A phenylalanine on a loop of the target, a DUF3822 domain-containing protein from Flavobacteriaceae, stands out in a site that also offers several tyrosines, leucine-bearing strands and a few positive charges. Facing it is a 94-residue minibinder. The structures and binding outcomes described here are all computed, and none is measured.

Target sequence: MAVIRDLNMNKLKLSIQVCLNGLSFLILDCEENQLVWHKKTTFQKEFNPAKILKEIELVYEKEEFLQNPIEEVMLLFSNELYSIVPEEYFIEEEASNYLKFNTKILKTDVVAHDLIEVNNLVIVYIPFTNITNYFFDKYGEFEYKHSISVFAQAILSLEKSLLTKVYLNNYTNSYDLVIVRNGKLLLSNSFTYDSAEDFIYYLLFTLEQLKLDPSEIDLILTGEISEESSFYQIVYTYIKNVQFLKPDLNINFTEEYNNQFQREAFILLKSIECE

Starting binder: MSLFEEFYDLVEELADDDDIDAKFFDNGKIVMFEFNGDGYFIFVGYDNFMFMKYYGNGKFFIFIDPDDDDDEELFEERLEEIIEILEDILERVR

Predicted starting complex, target first:
Amino acid sequence: MAVIRDLNMNKLKLSIQVCLNGLSFLILDCEENQLVWHKKTTFQKEFNPAKILKEIELVYEKEEFLQNPIEEVMLLFSNELYSIVPEEYFIEEEASNYLKFNTKILKTDVVAHDLIEVNNLVIVYIPFTNITNYFFDKYGEFEYKHSISVFAQAILSLEKSLLTKVYLNNYTNSYDLVIVRNGKLLLSNSFTYDSAEDFIYYLLFTLEQLKLDPSEIDLILTGEISEESSFYQIVYTYIKNVQFLKPDLNINFTEEYNNQFQREAFILLKSIECE
Amino acid sequence: MSLFEEFYDLVEELADDDDIDAKFFDNGKIVMFEFNGDGYFIFVGYDNFMFMKYYGNGKFFIFIDPDDDDDEELFEERLEEIIEILEDILERVR
Repeated sequence: MAVIRDLNMNKLKLSIQVCLNGLSFLILDCEENQLVWHKKTTFQKEFNPAKILKEIELVYEKEEFLQNPIEEVMLLFSNELYSIVPEEYFIEEEASNYLKFNTKILKTDVVAHDLIEVNNLVIVYIPFTNITNYFFDKYGEFEYKHSISVFAQAILSLEKSLLTKVYLNNYTNSYDLVIVRNGKLLLSNSFTYDSAEDFIYYLLFTLEQLKLDPSEIDLILTGEISEESSFYQIVYTYIKNVQFLKPDLNINFTEEYNNQFQREAFILLKSIECE
Repeated sequence: MSLFEEFYDLVEELADDDDIDAKFFDNGKIVMFEFNGDGYFIFVGYDNFMFMKYYGNGKFFIFIDPDDDDDEELFEERLEEIIEILEDILERVR
């Protein structure tokens, strides 16, 4: 029997963001350059990699969109367990040493790295092997990165100001910082917080360490934060210049994927953009 | 003697100290050690350096490439602070 190509059987790209406390899925139709599906799951607390994998399996059992043939897969690991190393000082054979103080490394762990070519920086991290094995068994070879690599690359590509800009991407109980000035990365870090007081403390501490004045920097917010958030209110108390990231994504969105969604999913959307 | 030369001399002295469990990479350009519960990575380039400090609930990364006057002033302030840290460490292990 000859297989007739369906005009609706376009090439699909899947991006998944794995946080310790949740999952996010996007499916893009690359031929129409259109986002066709999104699923987000929030856990009650941070889970270990084994329990995260069980949650991934549950999503696959329930979601019909994930049963479609997928041409390309991108997996993002989003957590604070990474280190930044200038490329000229990165020694691949010693990669685990760059993480020695961040986390305990097991003999069975695989140390991975991402290159941010614009600034010749290397992000060193540990992917969750049970999860990468699951996706390899399902799709064969696929691409994975640390989410901070995607965020930093996106910001360095768009931000050329001589002024210091602080980009903050918020999650449920953590946030990423990317601080840039004059096309250079000054800092990339991630923090887990339990309260609004922790949230603002880590931000102000970071500014102090970089000798940056809260009244002189521009803070650009993205991720899970809005004008109604208590985190926005506390930030506004201490930082003079606060604004929300204006998404500029090369993706066609239907009306349900508004600017708020595009800011909330910015990193994952940047990872799925077709080039 | 420049601050950079003073820094390099202290790193070499740290590398030779028997009481510090320091590890060295890339022919001694990168040194890693632990002091007072904090982790340290220090490396020296031709015209830049990086200092990484790791502590309980976070990490702090400083990369200094002195391309303008503001960066040079920050570089010198940080280098003096790092020199003081290294001097304190060396004084305590003697």

That phenylalanine is the target's Phe101. Every edit is made to the binder, and each variant is built on the running best, initially the starting design.

## Variant 1: F33V+K59L+D71E

The binder's Phe33 grazes target Phe101, and its Asp71 forms a salt bridge with target Arg181. Its Lys59 lies against target Tyr82 and hydrogen-bonds to the backbone of target Glu80 and Tyr82, while its own backbone bonds to target Asn189. If F33V+K59L+D71E is introduced, what happens to predicted binding?

Result: Predicted binding decreases sharply, and the edits are dropped. The binder cannot be placed reliably on the target, so no contacts explain the loss. Leucine cannot make the lysine's side-chain hydrogen bonds, which may contribute, but no edit can be singled out.

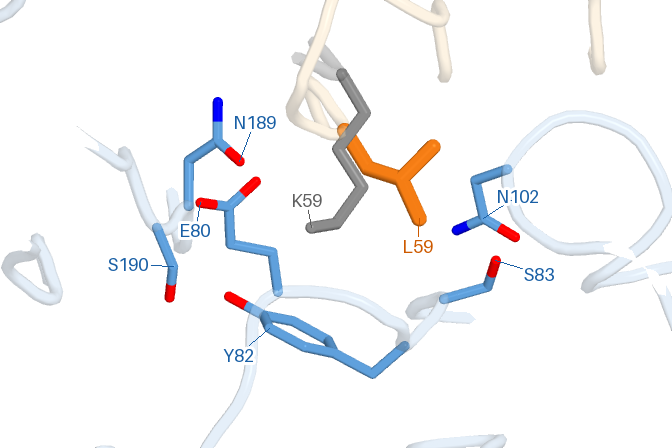
K59L is shown near target Glu80, Tyr82 and Asn189, with the old side chain gray, the new one orange and target residues blue. The close-ups each come from a single predicted structure, whose polar contacts are dashed; the discussion ignores those that don't recur across predictions.

## Variant 2: G39Y+F43N+F61W

The binder's Gly39 just reaches target Phe101, its Phe43 rests on target Pro86 and Tyr89, and its Phe61 meets target Ile84. True or false: relative to the running best, G39Y+F43N+F61W is predicted to favor binding.

Result: False; it is predicted to disfavor binding strongly, and the starting design stays. No dependable complex emerges. Added bulk at two positions and a polar group at a hydrophobic contact are all plausible causes.

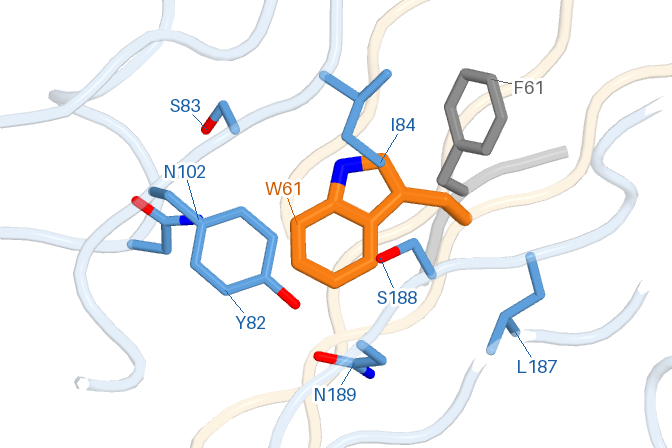
F61W is shown near target Tyr82, Ile84 and Leu187.

## Variant 3: F41A

The binder's Phe41 leans on target Tyr98. In the computational model, does F41A tighten or loosen the complex?

Result: Neither; modelled binding is about the same, and the edit is not kept. Ala41 has no lasting target contact, but the binder's Phe43 now reaches Tyr98, which may make up for the missing ring.

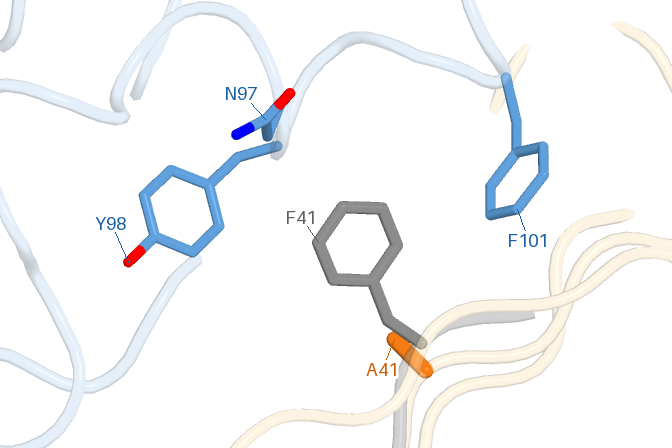
F41A is shown beside target Asn97, Tyr98 and Phe101.

## Variant 4: K23I+F43L+K59N

On the binder's first strand, Lys23 sits near another positive charge, target Lys100. Binder Phe43 covers target Pro86 and Tyr89, and binder Lys59 bonds to target Glu80, Tyr82 and Asn189. Is K23I+F43L+K59N predicted to be a stronger binder than the running best?

Result: Yes, stronger in the prediction, and all three edits carry forward. Ile23 contacts target Glu94, Leu43 retains the old ring's partners, and Asn59 keeps hydrogen bonds to target Tyr82 and Asn189. Binder Asp21 gains a salt bridge with target Lys100. Relief of charge repulsion is a likely contributor, though the edits are not tested separately.

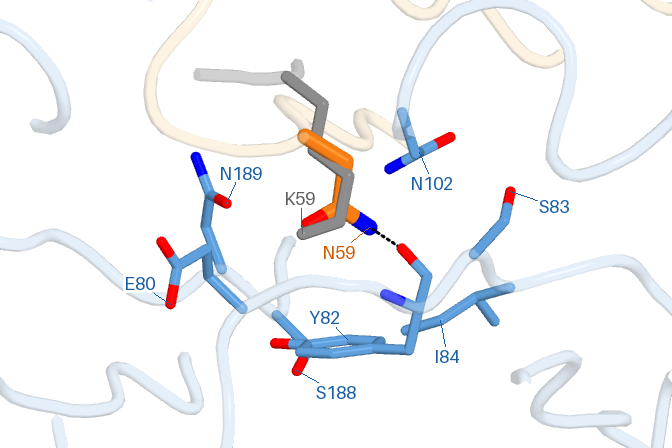
K59N is shown among target Glu80, Tyr82 and Asn189.

## Variant 5: G58S

Gly58, on the binder's fifth strand, brushes target Asn189 and Ser190. If the running best acquires G58S, which direction is binding expected to move?

Result: Downward, the prediction says, so glycine stays. Ser58 comes near more of the target, including Phe191 and Thr192, without gripping anything. The position may need glycine's small size or backbone freedom.

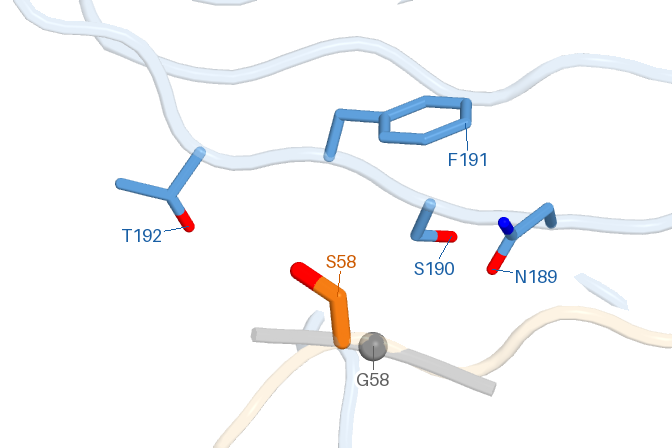
G58S is shown alongside target Asn189, Ser190, Phe191 and Thr192.

## Variant 6: F33Y+L43Y+D68T

The binder's Phe33 skims target Phe101, its Leu43 sits against target Pro86 and Tyr89, and its Asp68 pairs with target Lys184. With F33Y+L43Y+D68T, is modelled binding tightened or loosened?

Result: Greatly loosened, by the look of the model, and the edits are discarded. Tyr33 remains peripheral, Tyr43 loses target Pro86, and Thr68 gives up the salt bridge. Binder Asn27 also loses its hydrogen bonds to target Glu88 and Tyr89. Poorer packing and the lost charge pair could both matter.

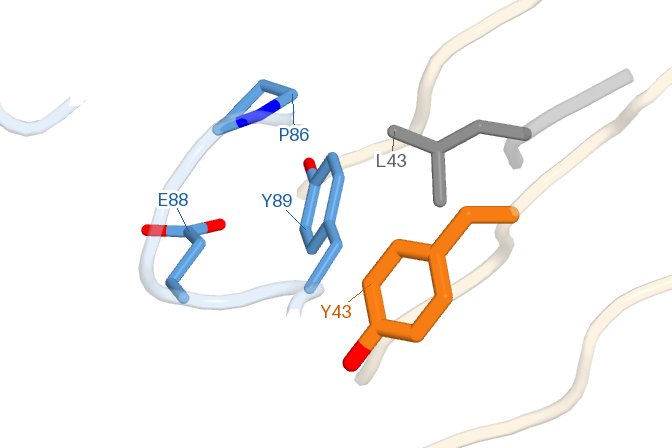
L43Y is shown next to target Pro86, Glu88 and Tyr89.

## Variant 7: D70S

Asp70, in the binder's second helix, makes only glancing contact with target Arg181. Suppose D70S is introduced: what happens to computed binding?

Result: Computed binding stays roughly put, and the running best is unchanged. Ser70 meets Arg181 just as lightly, suggesting that this negative charge contributes little.

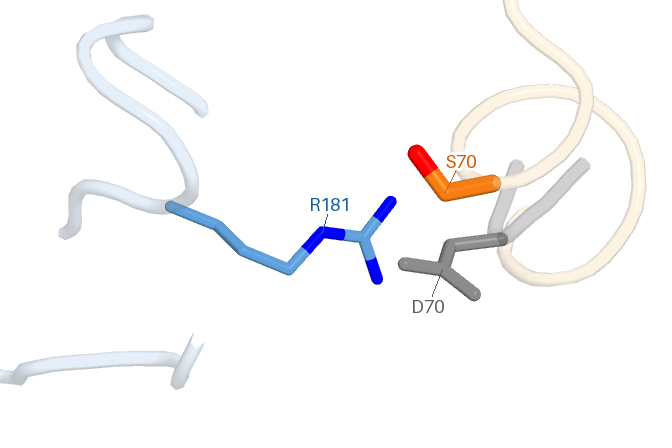
D70S is shown with target Arg181.

## Variant 8: F60L

Phe60, on the binder's fifth strand, nestles against target Leu187, Thr206 and Gln209. True or false: in the model, F60L would favor binding over the running best.

Result: False; the model has it heavily disfavoring binding, and it is set aside. Leu60 keeps target Leu187 and adds packing and a backbone hydrogen bond with target Asn189, but loses the helix residues Thr206 and Gln209. Its shorter, branched shape may fit poorly, though the contacts hardly explain so large a drop.

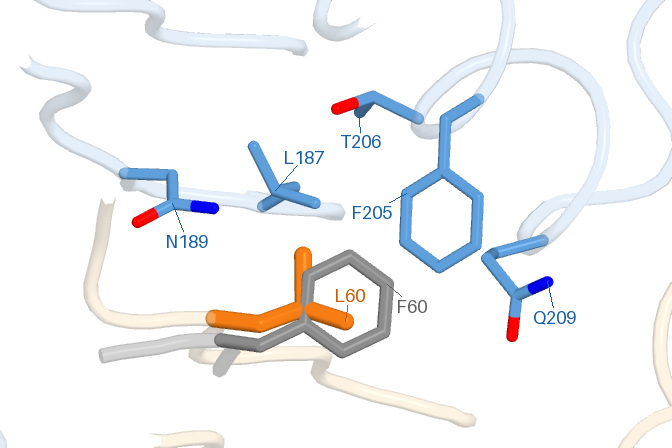
F60L is shown amid target Leu187, Asn189, Thr206 and Gln209.

## Variant 9: F60Q

Binder Phe60 still spans the gap from target Leu187 to Thr206 and Gln209. Does F60Q tighten or loosen the computed complex?

Result: It tightens the computed complex and joins the running best. Gln60 lies against target Leu187 and Asn189, much as leucine does, so the contacts do not explain their opposite outcomes. One possibility is that a flexible amide suits these partly polar surroundings better than either hydrophobic side chain.

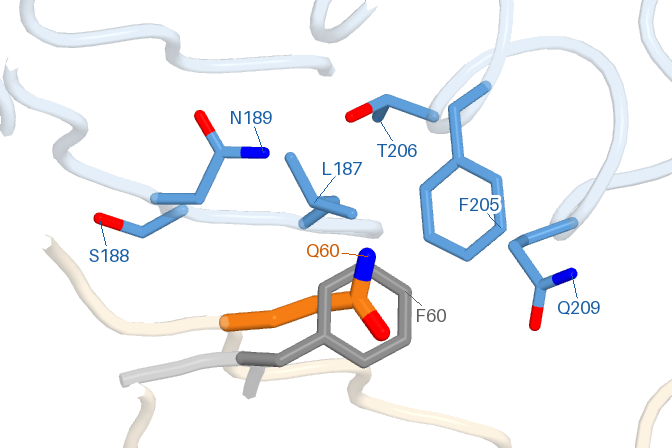
F60Q is shown amid target Leu187, Asn189, Thr206 and Gln209.

## Variant 10: D71W

The binder's helical Asp71 holds a salt bridge to target Arg181. Is the D71W variant expected to bind more strongly than the running best?

Result: No, it is expected to be weaker, and aspartate stays. Trp71 finds no steady partner, although binder Asp68 takes over the pairing with Arg181. Trading a negative charge for a bulky ring with nothing to rest on probably accounts for the decline.

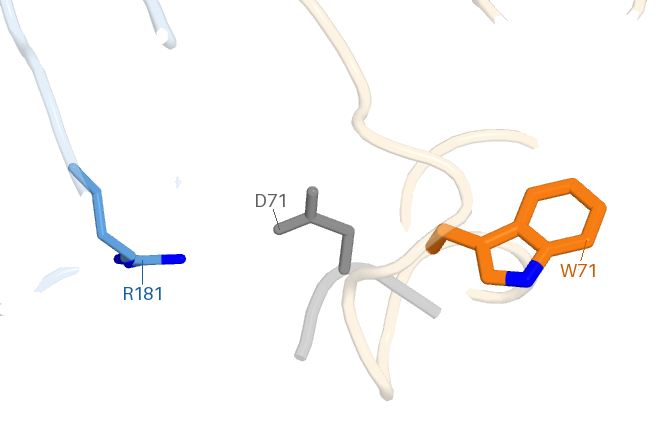
D71W is shown with target Arg181.

## Variant 11: L74F

In the same binder helix, Leu74 touches target Leu210. Were the running best to acquire L74F, which way would predicted binding move?

Result: Steeply downward, as predicted, so leucine is retained. Phe74 reaches target Gln209 and Lys211 as well as Leu210, while binder Tyr54 loses its hold on target Ser83. The larger ring may nudge the binder out of position, a reminder that more contact need not mean a better fit.

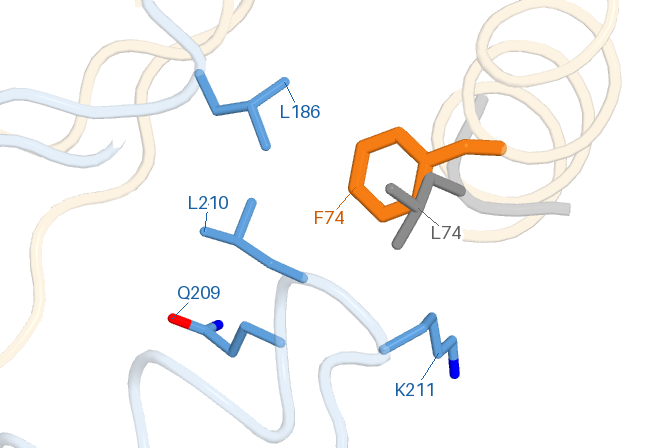
L74F is shown near target Gln209, Leu210 and Lys211.

## Variant 12: F25Q

Phe25, on the binder's first strand, lies across target Glu94, Asn97 and Tyr98. With F25Q, is predicted binding tightened or loosened?

Result: Tightened, going by the prediction, and the edit is kept. Gln25 fits against target Ile91 and Tyr98 and hydrogen-bonds to Tyr98 and the backbone of target Tyr89. It probably helps by preserving packing while making bonds that a phenyl ring cannot.

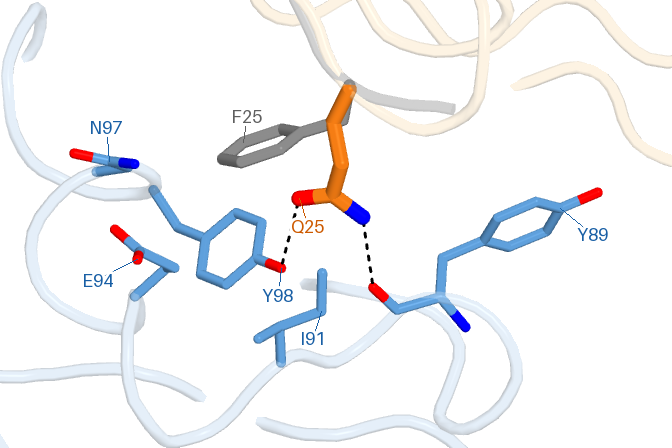
F25Q is shown among target Tyr89, Ile91, Glu94 and Tyr98.

## Variant 13: D65E

Asp65, in a binder loop, forms a salt bridge with target Lys184. What happens to modelled binding when D65E goes in?

Result: Modelled binding decreases, and the edit is dropped. Glu65 keeps the bridge, but the binder's Tyr55, Asn57 and Phe63 lose contacts with target Phe191, Thr192 and Leu186, respectively. Accommodating the longer side chain may shift the binder along these target strands.

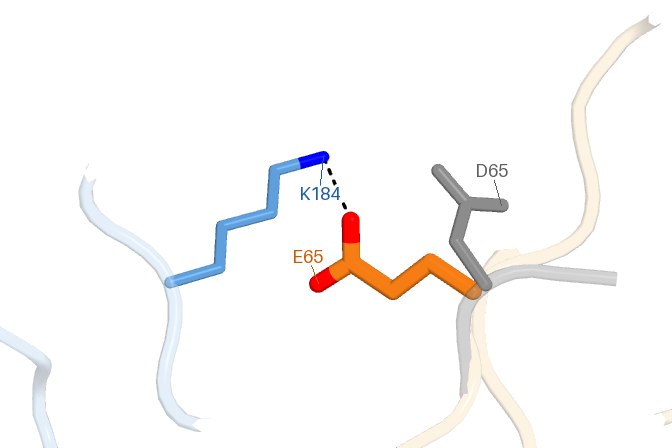
D65E is shown with target Lys184.

## Variant 14: Y54F+F61S+D71E

The binder's Tyr54 touches target Asn102, and its Asp71 pairs with target Arg181. Its Phe61 covers target Tyr82, Ser83 and Ile84 and shares a backbone hydrogen bond with target Ser188. True or false: relative to the running best, Y54F+F61S+D71E is predicted to favor binding.

Result: True; predicted binding improves, and this becomes the running best. Phe54 contacts target Ser83 and Asn102, Ser61 keeps only the backbone bond, and Glu71 loses the salt bridge. Binder Met52 now meets target Ser83, while binder Asn48 and Gln60 gain hydrogen bonds to target Glu88 and Asn189, respectively. Less bulk may let the strands settle closer, but the credit belongs to the combination.

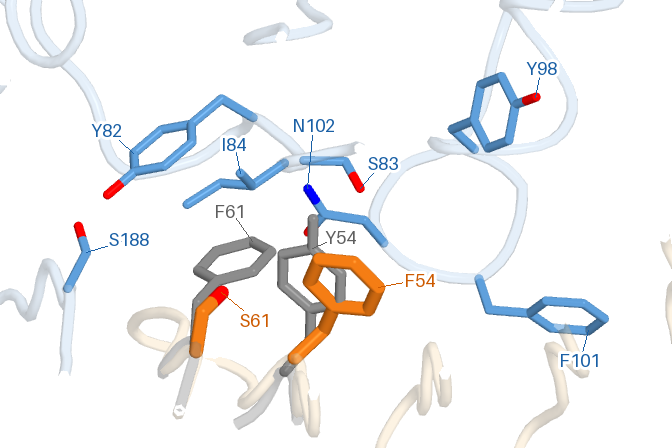
F61S and Y54F are shown near target Ser83, Ile84, Asn102 and Ser188.

## The overall best

Variant 14 is the best design, with predicted binding far above that of the start. It carries K23I+F25Q+F43L+Y54F+K59N+F60Q+F61S+D71E.

Final binder: MSLFEEFYDLVEELADDDDIDAIFQDNGKIVMFEFNGDGYFILVGYDNFMFMKFYGNGNQSIFIDPDDDDEEELFEERLEEIIEILEDILERVR

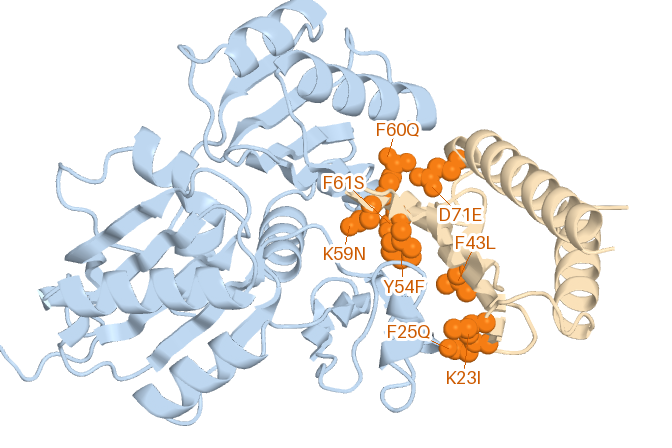
The whole final complex shows the target in pale blue and the binder in pale orange, with side chains that differ from the start as orange spheres.

## What this target wants

The predictions favor a binder sheet with hydrophobic side chains at 23, 32, 43, 50 and 52 to cover target Phe101, Tyr98, Tyr89, Pro86 and Ile84. Binder positions 57, 59, 61 and 63 pair backbone to backbone with the target from Thr192 to Leu186. Glutamine at binder positions 25 and 60 has the clearest support, since each helps alone and, in the final design, both packs and hydrogen-bonds. The binder's Ile23, Leu43, Asn59, Phe54, Ser61 and Glu71 are supported only in combination.

Around this core, the predictions favor acidic residues facing target Lys100, Lys184 and Lys211, with aspartate preferred to glutamate at binder position 65. In the binder, they argue against serine in place of Gly58, leucine at 60, tryptophan at 71 and phenylalanine in place of Leu74.